Nanobody design against a heavy metal transporter from Clostridiales bacterium

The target is a heavy metal transporter from Clostridiales bacterium, possibly a single domain of it: MKKKFILEGLGCANCASKMEKAISKLPGVNEASINFMFKKLVIDADDDKMPSVIEEAEKIVRRIEPDTRMVPAI

The starting nanobody, numbered sequentially along its chain, is: EVQLVESGGGVVQPGGSLRLSCVASRITFRLYYMAWYRQTPGNQRDWLATIFRDGTTYYADSVKGRFTVSRDNAKNTVYLQMNSLRPEDTALYYCRDGLYDYWGQGTLVTVSS

All structures and binding outcomes here are computed predictions, and none has been measured.

The first design, R53S/G98E/Y100F, scores far below the start, which remains the working design. In the binder's original CDR3, G98 makes a backbone hydrogen bond to target K3 and Y100 rests on target M1, while R53 in CDR2 only grazes target E55. The variant has no reliable placement on the target, so its contacts cannot explain the drop.

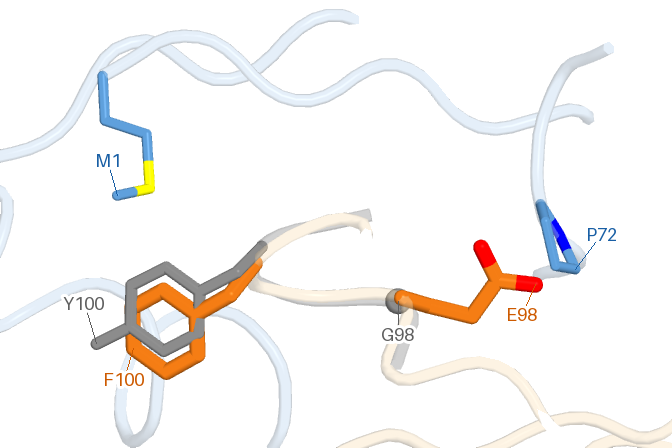
G98E/Y100F near target M1 and P72, with old side chains gray, new ones orange and target residues blue. In every panel, a dashed line is a polar contact in that particular model; only those that persist from model to model count as bonds in the text.

R53I/G98K also scores far below the working design, again without a dependable binding mode. Both charges have now failed at binder position 98. There may be little room for a side chain there, although both designs also remove binder R53.

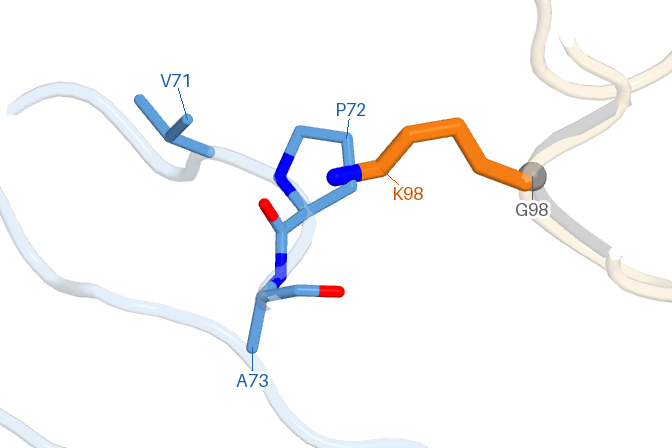
G98K laid onto the earlier design's pose, beside target V71, P72 and A73.

With Y33G/R53S, the score falls far below the working design's. The binder's Y33, in CDR1, lies against a hydrophobic patch formed by target F5, I54 and P72. Glycine would leave that patch uncovered, a plausible reason why no convincing complex emerges, but R53S may contribute.

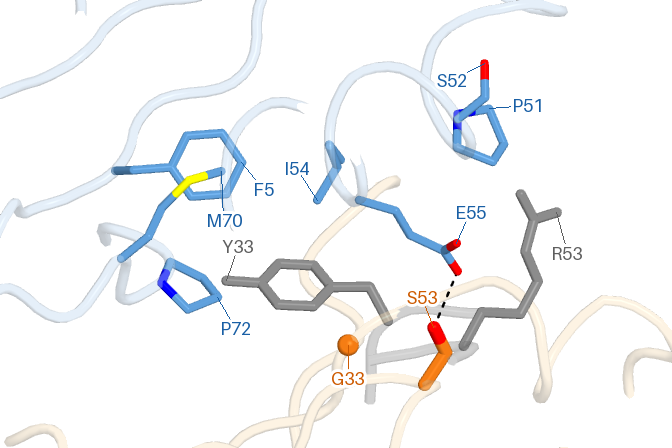
Y33G/R53S with target F5, I54, E55 and P72.

Y33M/L99E scores about level with the working design and is not kept. Binder M33 covers the same patch and adds target V71, so an aromatic ring seems unnecessary. Binder E99 keeps the backbone bond to target K3 and the contact with P51, trading M50 for I54. Elsewhere, binder F52 loses target I54 and M70.

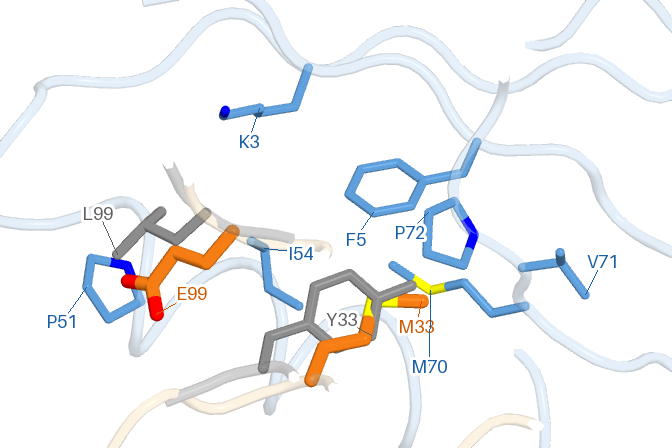
Y33M/L99E among target K3, F5, P51, I54 and P72.

The CDR2 pair T56W/Y58D scores far above the working design and replaces it. Where binder T56 hardly reached the target helix, W56 lies against its E58 and R62 and hydrogen bonds to E58. Binder D58 still contacts target R69, but gives up the tyrosine's hydrogen bond to target E58 and puts a like charge near it. The broad indole ring probably outweighs that repulsion, though the swaps are not tested separately.

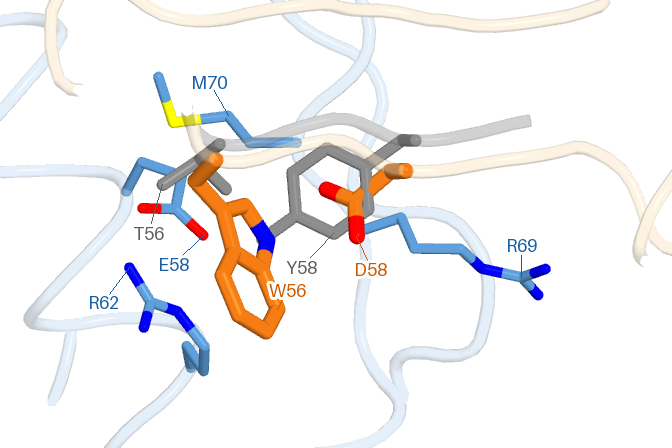
T56W/Y58D beside target E58, R62 and R69.

F52Y/D54Y/G98I scores far below the new working design. Beforehand, binder F52 sits against target I54, E58 and M70, binder D54 lies near the acidic target E55 and E58, and binder G98 bonds to target K3. All three swaps add bulk, so crowding is possible, but the predicted complex is too uncertain to show it.

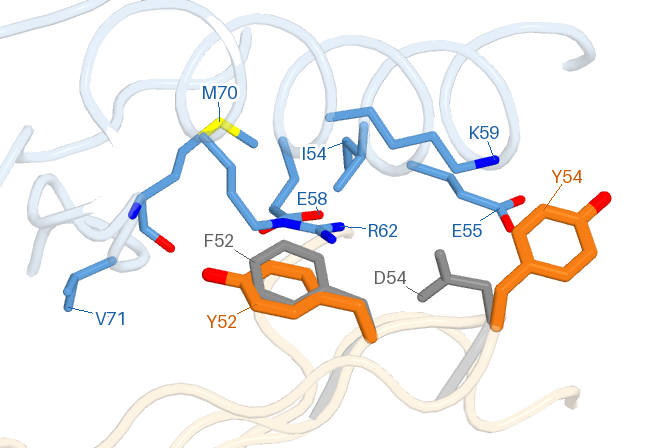
F52Y/D54Y laid onto the earlier design's pose, near target I54, E55, E58 and M70.

For D58Y/L99F, the score is below the working design's. Binder Y58 regains its hydrogen bond to target E58, and F99 spreads over target M1, K3, M50, P51 and I54. However, binder D61 loses its salt bridge to target R69, G98 its bond to target K3, and Y100 its contact with target M1. The larger rings may gain contact at their neighbors' expense.

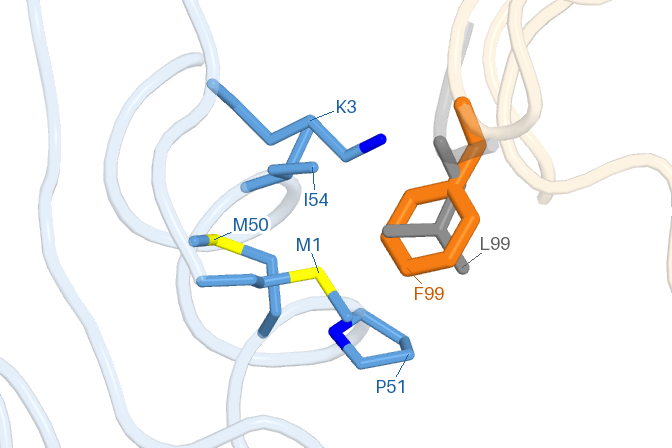
L99F among target M1, K3, M50, P51 and I54.

W56T/D58Y/G98R scores far below the working design and cannot be placed with confidence. The first two swaps restore the original CDR2, making this the starting nanobody plus G98R. Since the start has a defined interface, arginine at binder position 98 appears disruptive in that background, whether through size or through its charge near target K3.

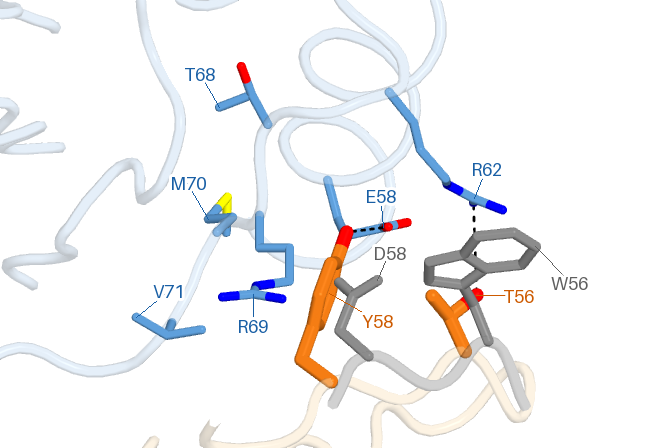
W56T/D58Y near target E58, R62, R69 and M70.

R53I/W56T/D58Y likewise scores far below the working design. There, binder R53 forms a salt bridge with target E55, which isoleucine cannot make. Threonine gives up the tryptophan's hold on target E58 and R62, binder Y58 contacts target E58 without a hydrogen bond, and binder R96 loses target P72. A looser grip on the helix probably explains much of the decline.

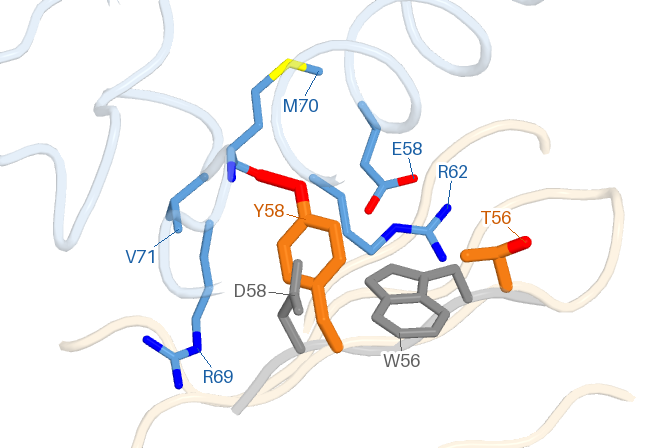
W56T/D58Y facing target E58, R62 and R69.

R53T/D58Y gives a score below the working design's. Binder T53 replaces the salt bridge to target E55 with hydrogen bonds, and Y58 bonds to target E58 while lying against R69 and M70. These contacts look reasonable, so the cost may lie in the missing charge pair or in binder A35 and R96 both losing target P72.

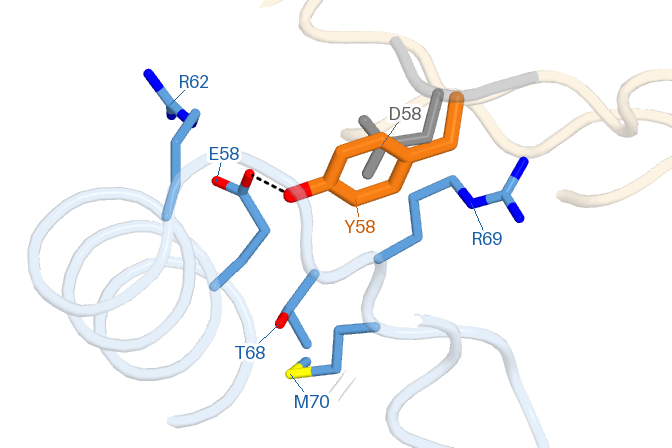
D58Y beside target E58, R69 and M70.

Y33T/D54Y/G98I scores far above the working design, and all three swaps are carried forward. At binder position 54, an acid facing two target acids becomes a tyrosine that lies along target E55 and K59 and hydrogen bonds to E58 and R62, with a backbone bond to E55. Binder T33 withdraws from the hydrophobic patch, while I98 takes over target F5 and P72 and keeps the backbone bond to K3.

D54Y/G98I fared badly earlier alongside binder Y33 and Y52. One reading is that Y33 and I98 compete for the same space, which threonine frees, although F52Y could also explain that failure.

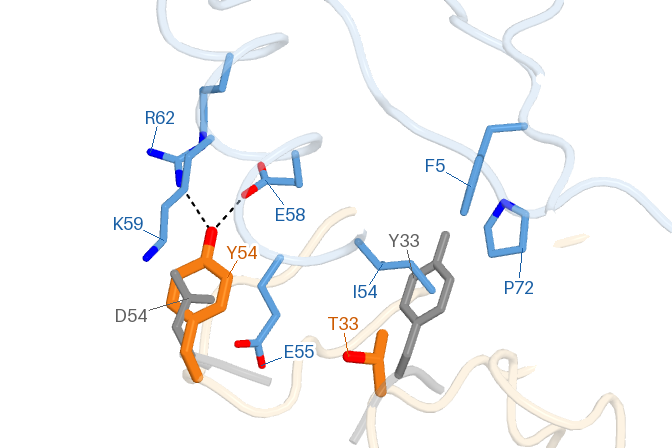
Y33T/D54Y with target F5, E55, E58, K59, R62 and P72.

T33Y/F52M/R53E scores far below this working design and yields no trustworthy complex. Binder Y33 is again paired with I98, which fits the crowding idea. Yet the design also removes the binder F52 ring from target I54 and E58 and puts an acid near target E55, so the cause stays open.

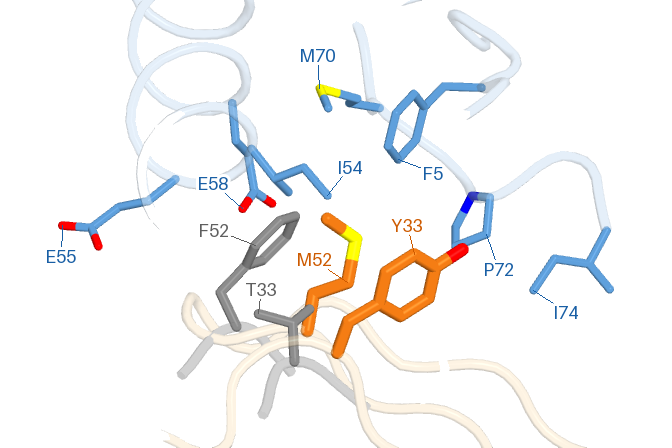
T33Y/F52M near target F5, I54, E58 and P72.

With Y32R/Y59E/D101F, the design scores far below the working one. Binder R32 loses the tyrosine's contact with target P51, and F101 cannot replace the aspartate's salt bridge to target K3. Binder E59 keeps the backbone bond to target R69, making the other two swaps likelier causes. The binder's framework Y37 also loses its bond to the target P72 backbone.

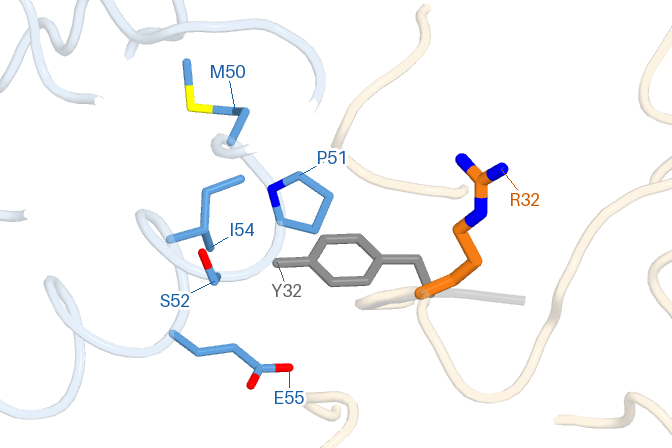
Y32R beside target M50, P51 and E55.

Y32R/Y54N/L99F scores far below the working design, with no clear binding mode. Asparagine is probably too short to span target E55 to R62 as binder Y54 does. The other swaps alter two binder residues that touch target P51, and each has already appeared in a lower-scoring design.

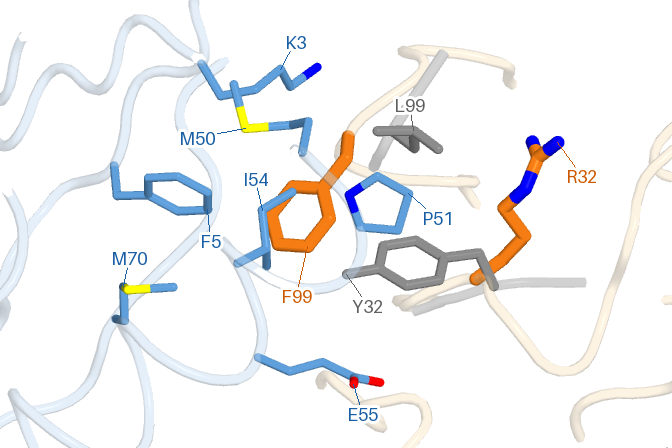
Y32R/L99F laid onto the earlier design's pose, around target K3, M50 and P51.

The score for R53S/I98V/D101G comes in below the working design's. The shorter binder V98 keeps target P72 but no longer reaches F5, and G101 forfeits the salt bridge to target K3. Binder S53 and T33 gain hydrogen bonds to target E55 as Y54 loses its backbone bond there, which apparently does not compensate.

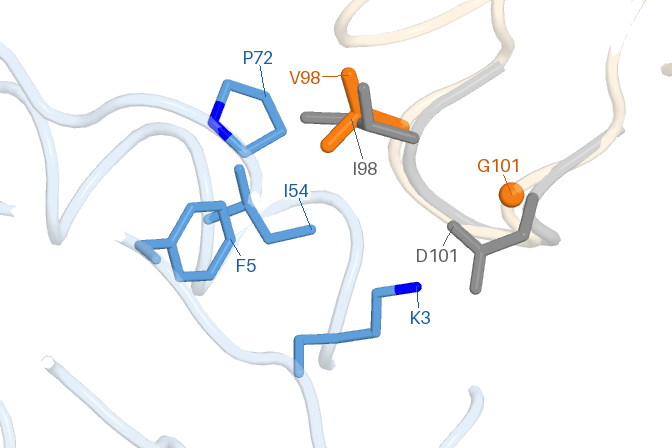
I98V/D101G near target K3, F5 and P72.

W56R/D58L/L99I scores roughly even with the working design, which stays unchanged. Binder R56 exchanges the tryptophan's contacts for a salt bridge to target E58, at the price of a like charge near target R62. Binder L58 removes an acid from beside target E58 but loses R69, and I99 keeps the leucine's contacts while adding target I54. The gains and losses may cancel.

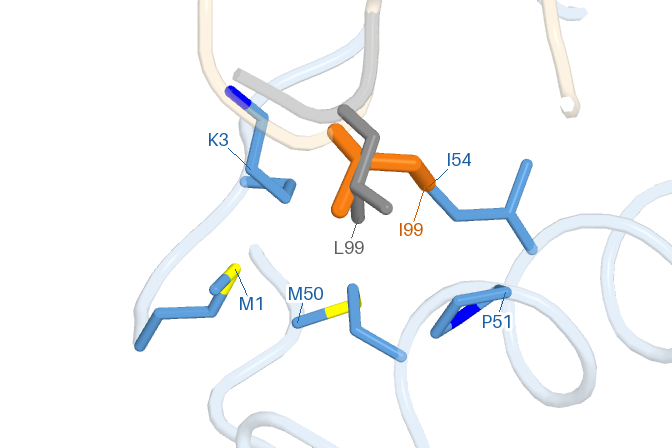
L99I among target M1, K3, M50, P51 and I54.

R53H/Y54R/I98N scores far below the working design, and its position on the target is uncertain. Arginine at binder position 54 could pair with target E55 or E58, but would also face the basic K59 and R62. Binder N98 would offer a polar amide to the hydrophobic target F5 and P72. Either mismatch could matter more than replacing binder R53, which now only brushes target E55.

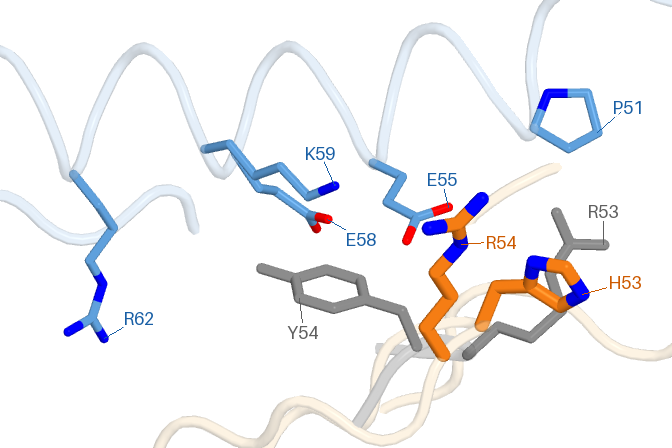
R53H/Y54R beside target E55, E58, K59 and R62.

T33R/Y54D/R96M also ends with a score far below the working design's and no reliable complex. Binder D54 presumably restores the repulsion with target E55 and E58. The design also puts a long side chain back at binder position 33 and removes the R96 side chain that bonds to the target A73 backbone, so no single swap can be blamed.

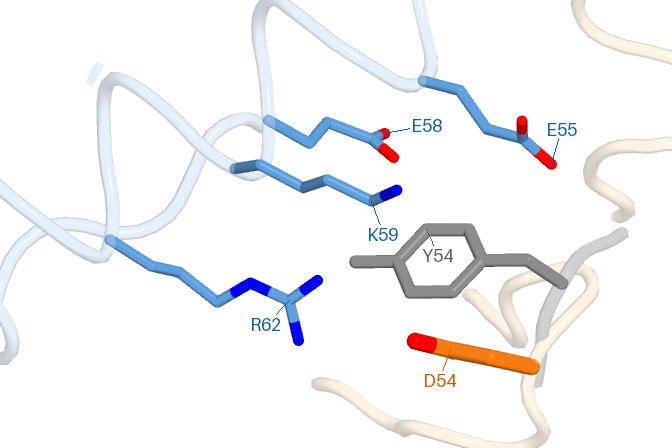
Y54D facing target E55, E58, K59 and R62.

Y32N/Y54F/L99M scores far below the working design. Lacking the hydroxyl, binder F54 keeps only its packing against target E55, and binder W56 also loses its hydrogen bond to target E58. Binder M99 preserves the leucine's contacts, while N32 scarcely reaches target P51. This suggests that the Y54 hydroxyl matters, though the lost ring at binder position 32 may share the blame.

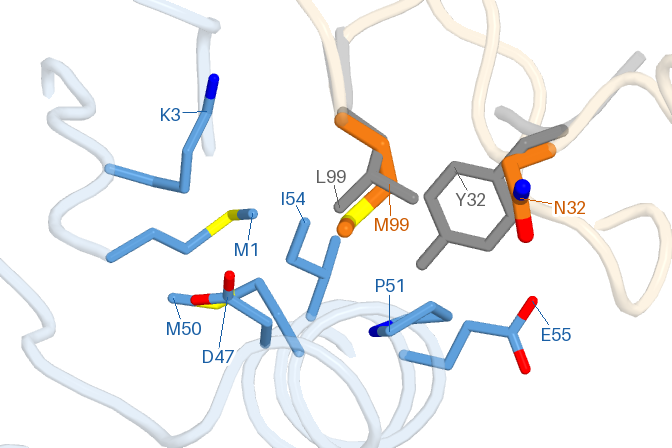
Y32N/L99M near target M1, K3, M50 and P51.

The best design overall is Y33T/D54Y/T56W/Y58D/G98I, which scores far above the start and has a confidently predicted interface: EVQLVESGGGVVQPGGSLRLSCVASRITFRLYTMAWYRQTPGNQRDWLATIFRYGWTDYADSVKGRFTVSRDNAKNTVYLQMNSLRPEDTALYYCRDILYDYWGQGTLVTVSS

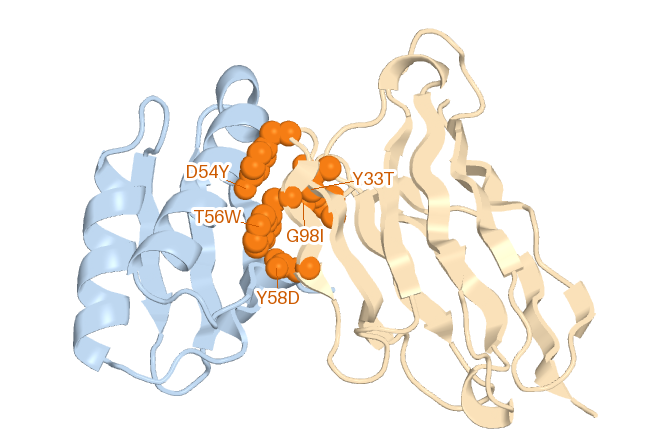
The whole final complex, with the target pale blue, the binder pale orange and side chains that differ from the start as orange spheres.

The predictions favor a binder that covers the target's charged helix face, E55, E58, K59 and R62, with aromatic side chains able to hydrogen bond. That means tyrosine at binder position 54 and tryptophan at 56, next to F52. Every design that replaces Y54 scores far lower, although always with other swaps present. Binder positions 56 and 58 seem more flexible, since arginine and leucine there hold level in combination with L99I.

The target's F5 and P72 appear to need hydrophobic cover, best supplied here by binder I98 with a small T33. Binder position 99 seems tolerant and keeps its backbone bond to target K3 across several side chains. The predictions also favor keeping binder Y32 on target P51 and the salt bridges from binder D101 to target K3 and binder D61 to target R69. Binder Y37, W47 and R96 complete the modelled interface along target V71 to I74. The combinations to avoid, on this computed evidence, are an acid at binder position 54 facing the target's glutamates, a charged or polar side chain at 98 near the hydrophobic patch, and bulk at both 33 and 98.